Side-chain replacements in a minibinder against a UPF0033 domain-containing protein

A lone cysteine, followed by a proline in a surface loop, marks the binding site on the UPF0033 domain-containing protein from Pseudomonadota. Beside it, helices present hydrophobic side chains bordered by lysines, arginines and an aspartate. All structures and binding outcomes here are predicted, and none is measured.

Target sequence: MVTSKEQMLDATGLMCPMPLLKAKQALRQLQAGQILHVMASDAGSSRDIPVFVHRSGHTLQRSEEIDGIFHFWIAKGLE

Starting binder, 66 residues: DYLYNLKRIKSRRARRIVLNAERDFLDFTDRLERAGGMSQEEMERRGMDFHRRQMRFIERVVRADQ

Backbone model:
Amino acid sequence: MVTSKEQMLDATGLMCPMPLLKAKQALRQLQAGQILHVMASDAGSSRDIPVFVHRSGHTLQRSEEIDGIFHFWIAKGLE
Amino acid sequence: DYLYNLKRIKSRRARRIVLNAERDFLDFTDRLERAGGMSQEEMERRGMDFHRRQMRFIERVVRADQ
């Protein structure tokens, strides 16, 4: 039950635009209100993912950089 | 990056150009997804090319705005 509210996407090692494309794919499979936790190592993703989320119906709940890994928690919106 | 570049932009016209470039990138990624039949390696190559051209363009706009 708890695990169904958050899904993890490990996109480390992938280069732009693959972390974004995979995040878009994963979000389409989620229900509204579910959280996608994205991990990416490519610096371009620190721009691409927030830009996408900001221009979409999703919400960026949290973002952090931990040991060179960018983390994004994205709440699935209606789209 | 997106927020950093916006802080460096003084004119409304230059800011609009940067925001349009960001939208163009997102449209480009949508087209990549719809095209189908591309390997991950090919998508990465095209994405990096687009991103690098876009960053060079944005930097020129920001520099000219200063």

The binder's second helix lies across the site, flanked by its first and third. Each design is made from, and compared with, the best one so far, called the parent. Replaced residues always belong to the binder, and the partners they touch belong to the target.

Design 1 combines Tyr2Gln in helix 1 with Glu44Trp in helix 3. Tyr2 rests against target Arg47 and Val51, and Glu44 against Met18. These replacements are expected to leave affinity about intact, and the parent stays. In a shifted pose, Trp44 covers Met18, Leu21 and Lys22, while Gln2 has no lasting partner. The gain at one position may offset the loss at the other.

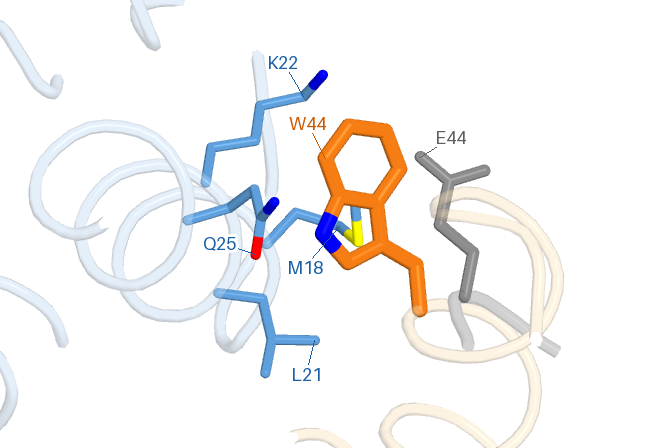
Glu44Trp, with the old binder laid onto the new pose, shows the old side chain in gray, the new in orange, and target Met18, Leu21, Lys22 and Gln25 in blue. These views use one predicted model apiece and draw its polar contacts as dashes; the description keeps to bonds found in a majority of the models.

Design 2 carries Glu33Gly in helix 2 and Met55Ala in helix 3. Glu33 lies against target Leu21 and forms salt bridges with Lys24 and Arg28, whereas Met55 only grazes Arg47. The binder is predicted to lose affinity relative to the parent. No reliable pose emerges. Glycine removes the charge and may loosen the helix, although the alanine could also contribute.

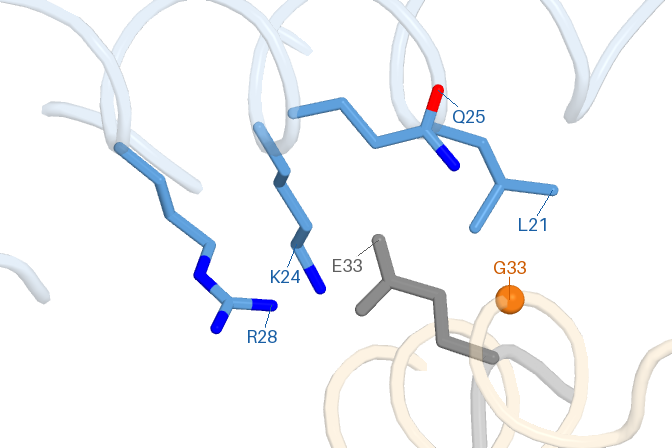
Glu33Gly is shown with target Leu21, Lys24, Gln25 and Arg28.

Design 3 makes Leu19Tyr and Glu33Ser in helix 2. Leu19 has a backbone hydrogen bond with target Arg55, and Glu33 pairs with Lys24 and Arg28. The modelled binder holds on about as tightly as the parent, which is retained. Tyr19 brushes Arg55, and Ser33 hydrogen-bonds to Arg28. A neutral polar group therefore seems able to stand in for the glutamate.

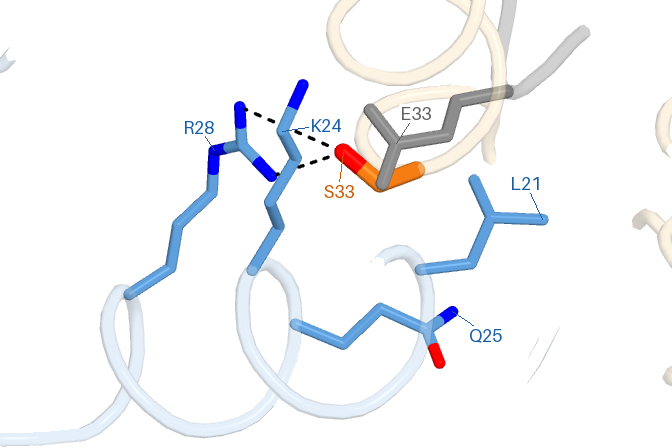
Glu33Ser is shown with target Leu21, Lys24, Gln25 and Arg28.

Design 4 joins Asp30Trp in helix 2 to Ile58Arg in helix 3. Asp30 forms a salt bridge with target Lys24, and Ile58 has no persistent target contact. The pair is expected to lower affinity, and the binder cannot be placed with confidence. The lost salt bridge may matter, or the arginine may disturb the binder's own fold.

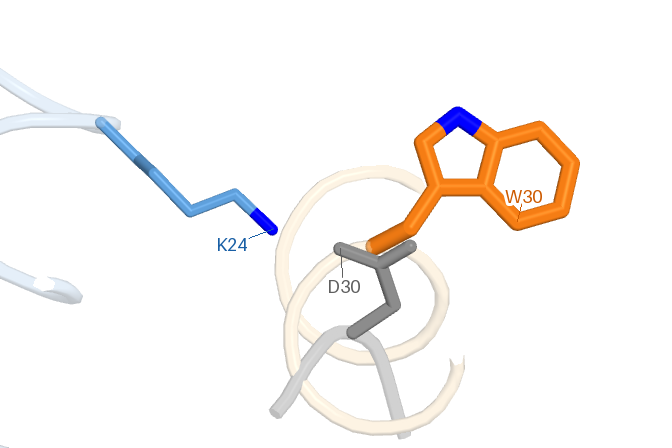
Asp30Trp is shown beside target Lys24.

Design 5 introduces Asp30Tyr and Glu44Lys, replacing the acids that meet target Lys24 and Met18, respectively. The prediction is a large loss in affinity, again without a dependable pose. Removing two negative charges and adding a positive one probably suits this basic surface poorly.

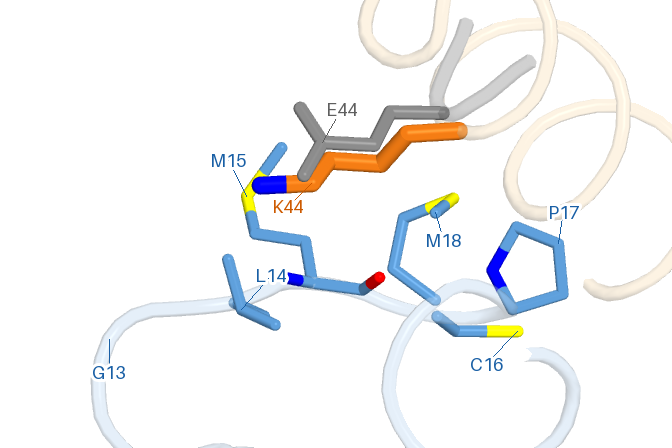
Glu44Lys, laid onto the earlier pose, is shown with target Gly13 through Met18.

Design 6 pairs Glu22Lys with Asp30Pro in helix 2, where Glu22 touches target Val51 and Asp30 bridges to Lys24. The binder is computed to hold on about as tightly as the parent, and neither replacement is kept. It adopts a different pose, with Lys22 forming a salt bridge to Asp48 and Pro30 making no stable contact. The new arrangement may compensate for the missing aspartate, so it says little about proline in the original pose.

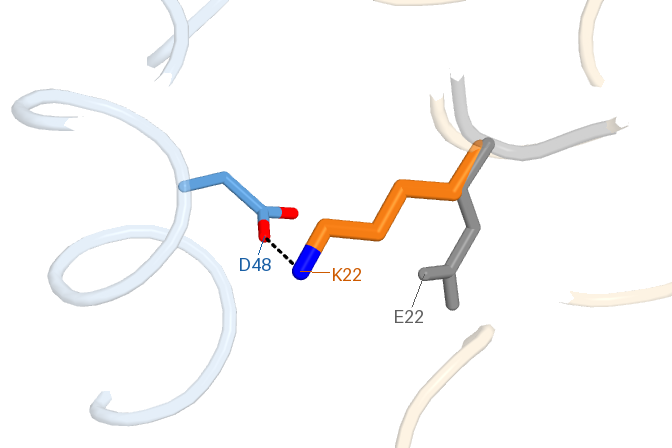
Glu22Lys is shown with target Asp48, the old binder laid onto the new pose.

Design 7 makes Ile9Ala in a loop and Met43Leu in helix 3. Ile9 has no regular target partner, and Met43 lies on Met18. These replacements are expected to raise affinity, and the design becomes the parent. Leu43 now meets Leu21, while Ala9 stays out of the interface. The pose shifts, giving binder Tyr2 a backbone hydrogen bond with target Asp48 but bringing binder Asp1 and Glu22 near that same acid. Better overall seating may explain the gain, which cannot be assigned to either replacement alone.

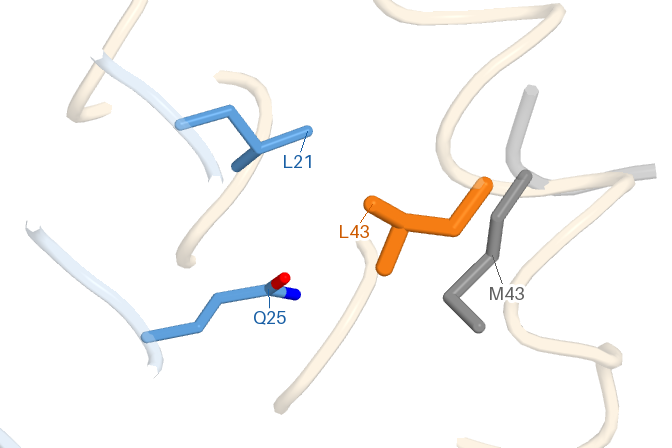
Met43Leu is shown with target Leu21 and Gln25, the old binder laid onto the new pose.

Design 8 places Phe25Arg and Leu26Arg in the middle of helix 2. Phe25 sits on target Pro17, Leu20 and Leu21, and Leu26 on Leu20, Lys24 and Phe52. A large loss in affinity is predicted, and the pose becomes uncertain. The likely cause is the cost of burying positive charges on a hydrophobic patch already bordered by basic residues.

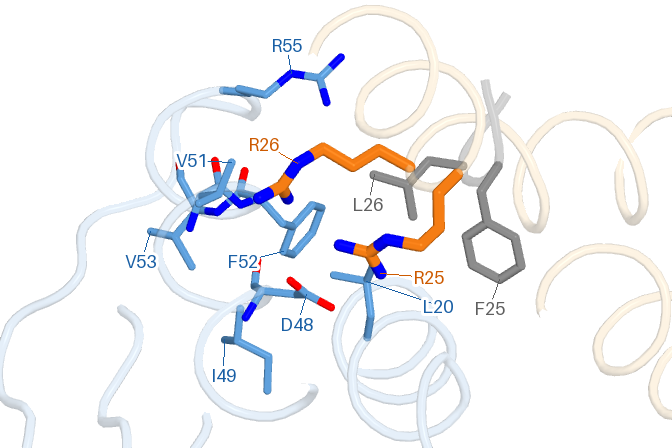
Leu26Arg and Phe25Arg, laid onto the earlier pose, are shown with target Leu20, Asp48, Ile49, Val51, Phe52, Val53 and Arg55.

Design 9 combines Asp1Asn at the amino terminus with Thr29Asp in helix 2. Asp1 is near target Asp48, while Thr29 touches Leu21 and hydrogen-bonds to Lys24. The modelled binder holds on more loosely than the parent. Asn1 only skims Cys16, Gly44 and Asp48. Asp29 gains a salt bridge to Lys24 as binder Glu33 loses its own, so it may merely trade partners while holding a charge against nonpolar Leu21.

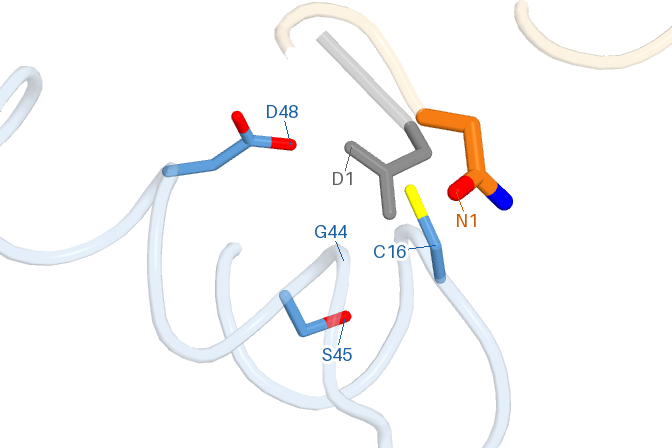
Asp1Asn is shown with target Cys16, Gly44, Ser45 and Asp48.

Design 10 carries Glu22Tyr and Leu26Trp. Glu22 touches target Leu20 and Val51 near Asp48, and Leu26 meets Leu20, Lys24 and Phe52. The pair is expected to leave affinity essentially unchanged, so the parent stays. Tyr22 hydrogen-bonds to Asp48, and Trp26 spreads over Leu20, Asp48, Val51, Phe52 and Arg55. The patch apparently accepts a large ring, though rearrangements elsewhere, including loss of binder Tyr2's backbone hydrogen bond, may cancel any benefit.

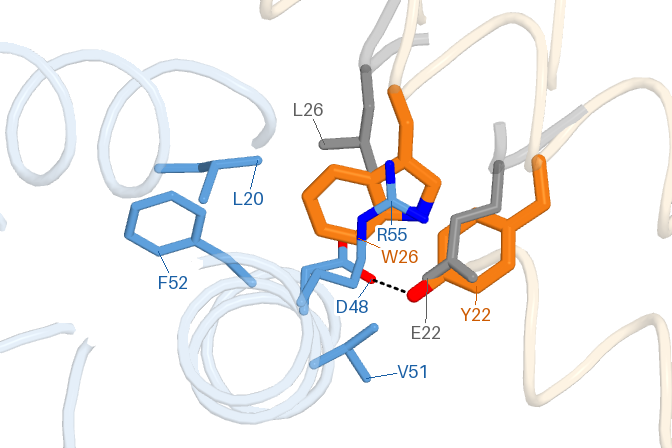
Leu26Trp and Glu22Tyr are shown with target Leu20, Asp48, Val51, Phe52 and Arg55, the old binder laid onto the new pose.

Design 11 makes Glu22Leu and Leu43Pro. Glu22 lies against target Leu20 and Val51, and Leu43 against Leu21. The binder is predicted to show a loss in affinity. Leu22 makes only glancing contact with Leu20, Val51 and Arg55, and Pro43 has no settled partner. Proline may distort helix 3, although the thinner packing along helix 2 could also be responsible.

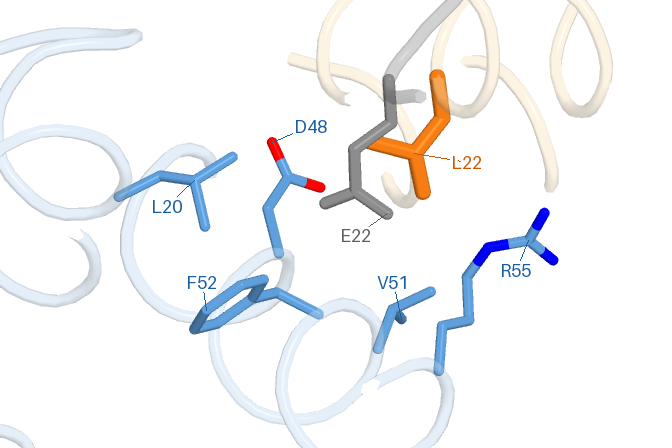
Glu22Leu is shown with target Leu20, Asp48, Val51, Phe52 and Arg55.

Design 12 joins Leu3Phe in helix 1 to Gln40Ser in helix 3. Leu3 leans on target Arg47 and has a backbone hydrogen bond with Asp48, while Gln40 hydrogen-bonds to Gln25. The computed grip is looser than the parent's. Phe3 keeps the leucine's contacts without adding any, and Ser40 no longer reaches Gln25. Either the ring's bulk or the lost hydrogen bond could account for this.

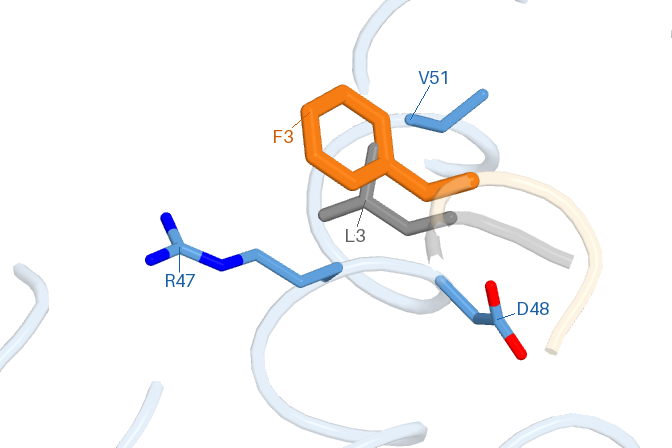
Leu3Phe is shown with target Arg47, Asp48 and Val51.

Design 13 combines Asp1Asn with Asn5Glu in helix 1. Asp1 lies near target Asp48, and Asn5 has no sustained target contact. These replacements are expected to raise affinity greatly, and the design becomes the parent. In a shifted pose, Asn1 settles against Cys16 and Gly44, while Glu5 stays out of the interface. Binder Leu6 now lies on target Arg47, binder Glu22 forms a salt bridge with it, and binder Leu26 reaches Arg55. Relief of repulsion from Asp48 plausibly helps, but Asp1Asn also appears in design 9, so the accompanying replacement evidently matters.

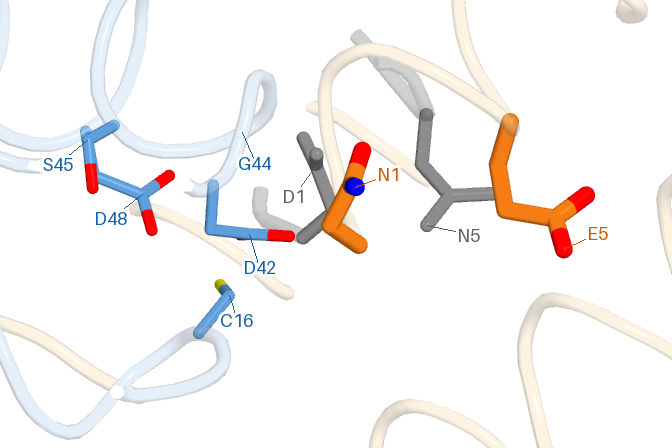
Asp1Asn and Asn5Glu are shown with target Cys16, Asp42, Gly44, Ser45 and Asp48.

Design 14 makes Arg23Glu in helix 2 and Gln40Arg. Arg23 grazes target Arg55, and Gln40 rests on Gln25. The prediction is parity in affinity with the parent, which is kept. Glu23 forms a salt bridge with Arg55, and Arg40 stays against Gln25. The new charge pair may add little because binder Asp27 and Asp30 already engage Arg55 in the parent.

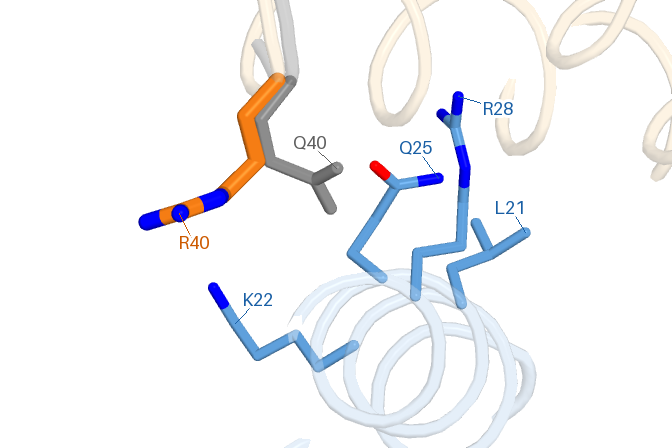
Gln40Arg is shown with target Leu21, Lys22, Gln25 and Arg28.

Design 15 pairs Leu3Phe with Leu19Asn. Leu3 now fits against target Gly44 and Arg47, and Leu19 lightly touches Arg47. The modelled binder holds on far more loosely than the parent. Phe3 keeps Arg47 but leaves Gly44, and Asn19 makes a backbone hydrogen bond with Arg55. Binder Leu6 and Glu22 lose their hold on Arg47, suggesting that the replacements disturb the arrangement around it.

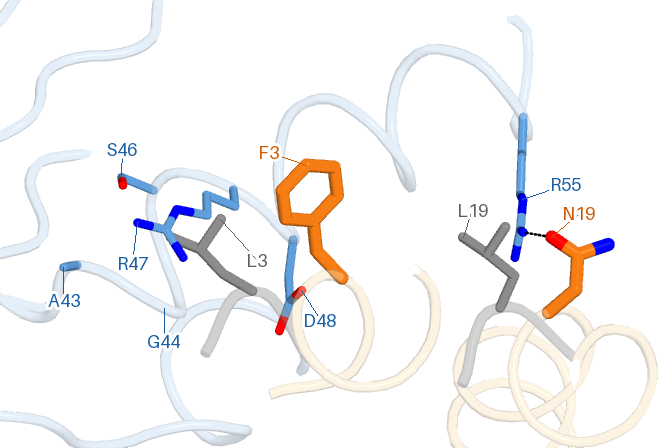
Leu3Phe and Leu19Asn are shown with target Ala43, Gly44, Ser46, Arg47, Asp48 and Arg55.

Design 16 combines Leu3Phe with the reversion Leu43Met. Leu3 touches target Gly44 and Arg47, while Leu43 has no consistent contact in this parent. A large loss in affinity is predicted. Met43 reaches Leu21, and Phe3 stays on Arg47 and gains a backbone hydrogen bond with Asp48, but again leaves Gly44. Every design containing Phe3 fares worse, which suggests that the ring fits poorly here, although it is never tested alone.

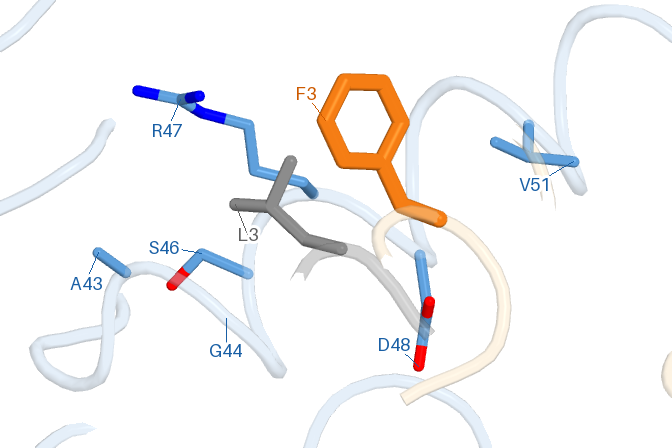
Leu3Phe is shown with target Ala43, Gly44, Ser46, Arg47, Asp48 and Val51.

The best design overall is design 13, which carries Asp1Asn, Asn5Glu, Ile9Ala and Met43Leu. Its interface is modelled with confidence, and it is predicted to bind far better than the starting binder.

Final binder: NYLYELKRAKSRRARRIVLNAERDFLDFTDRLERAGGMSQEELERRGMDFHRRQMRFIERVVRADQ

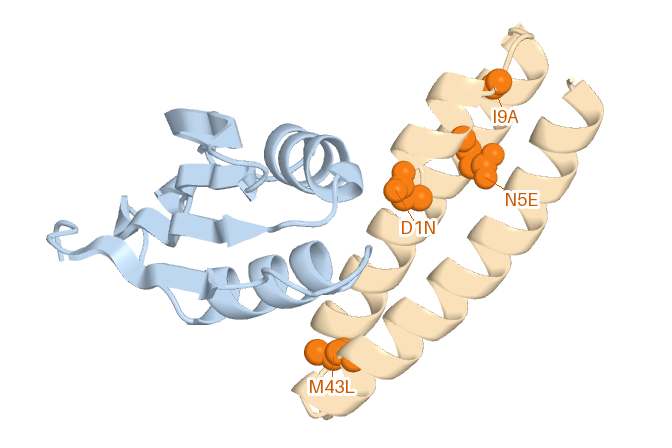
The final complex shows the target in pale blue and the binder in pale orange, with side chains that differ from the start as orange spheres.

The predictions favor a hydrophobic center on helix 2, with binder Phe25 on target Pro17 and Leu20, and binder Leu26 on Phe52 and Arg55. Acids around it meet the target's basic rim: Glu22 pairs with Arg47, Asp27 with Arg55, Asp30 with Lys24 and Arg55, Glu33 with Lys24, and Glu44 with Lys22. Not all appear essential, since serine at 33 is tolerated. Along helix 3, binder Met48 and His51 cover target Pro17, and a long polar side chain at 40 reaches Gln25. At the amino terminus, the favored arrangement is a neutral Asn1 against target Cys16 and Gly44, with leucines at 3 and 6 against Arg47.

Because replacements come in pairs, the features to avoid are inferences. The predictions argue against arginines at binder positions 25 and 26, phenylalanine at 3, aspartate at 29, aromatic rings at 30, glycine at 33 and proline at 43.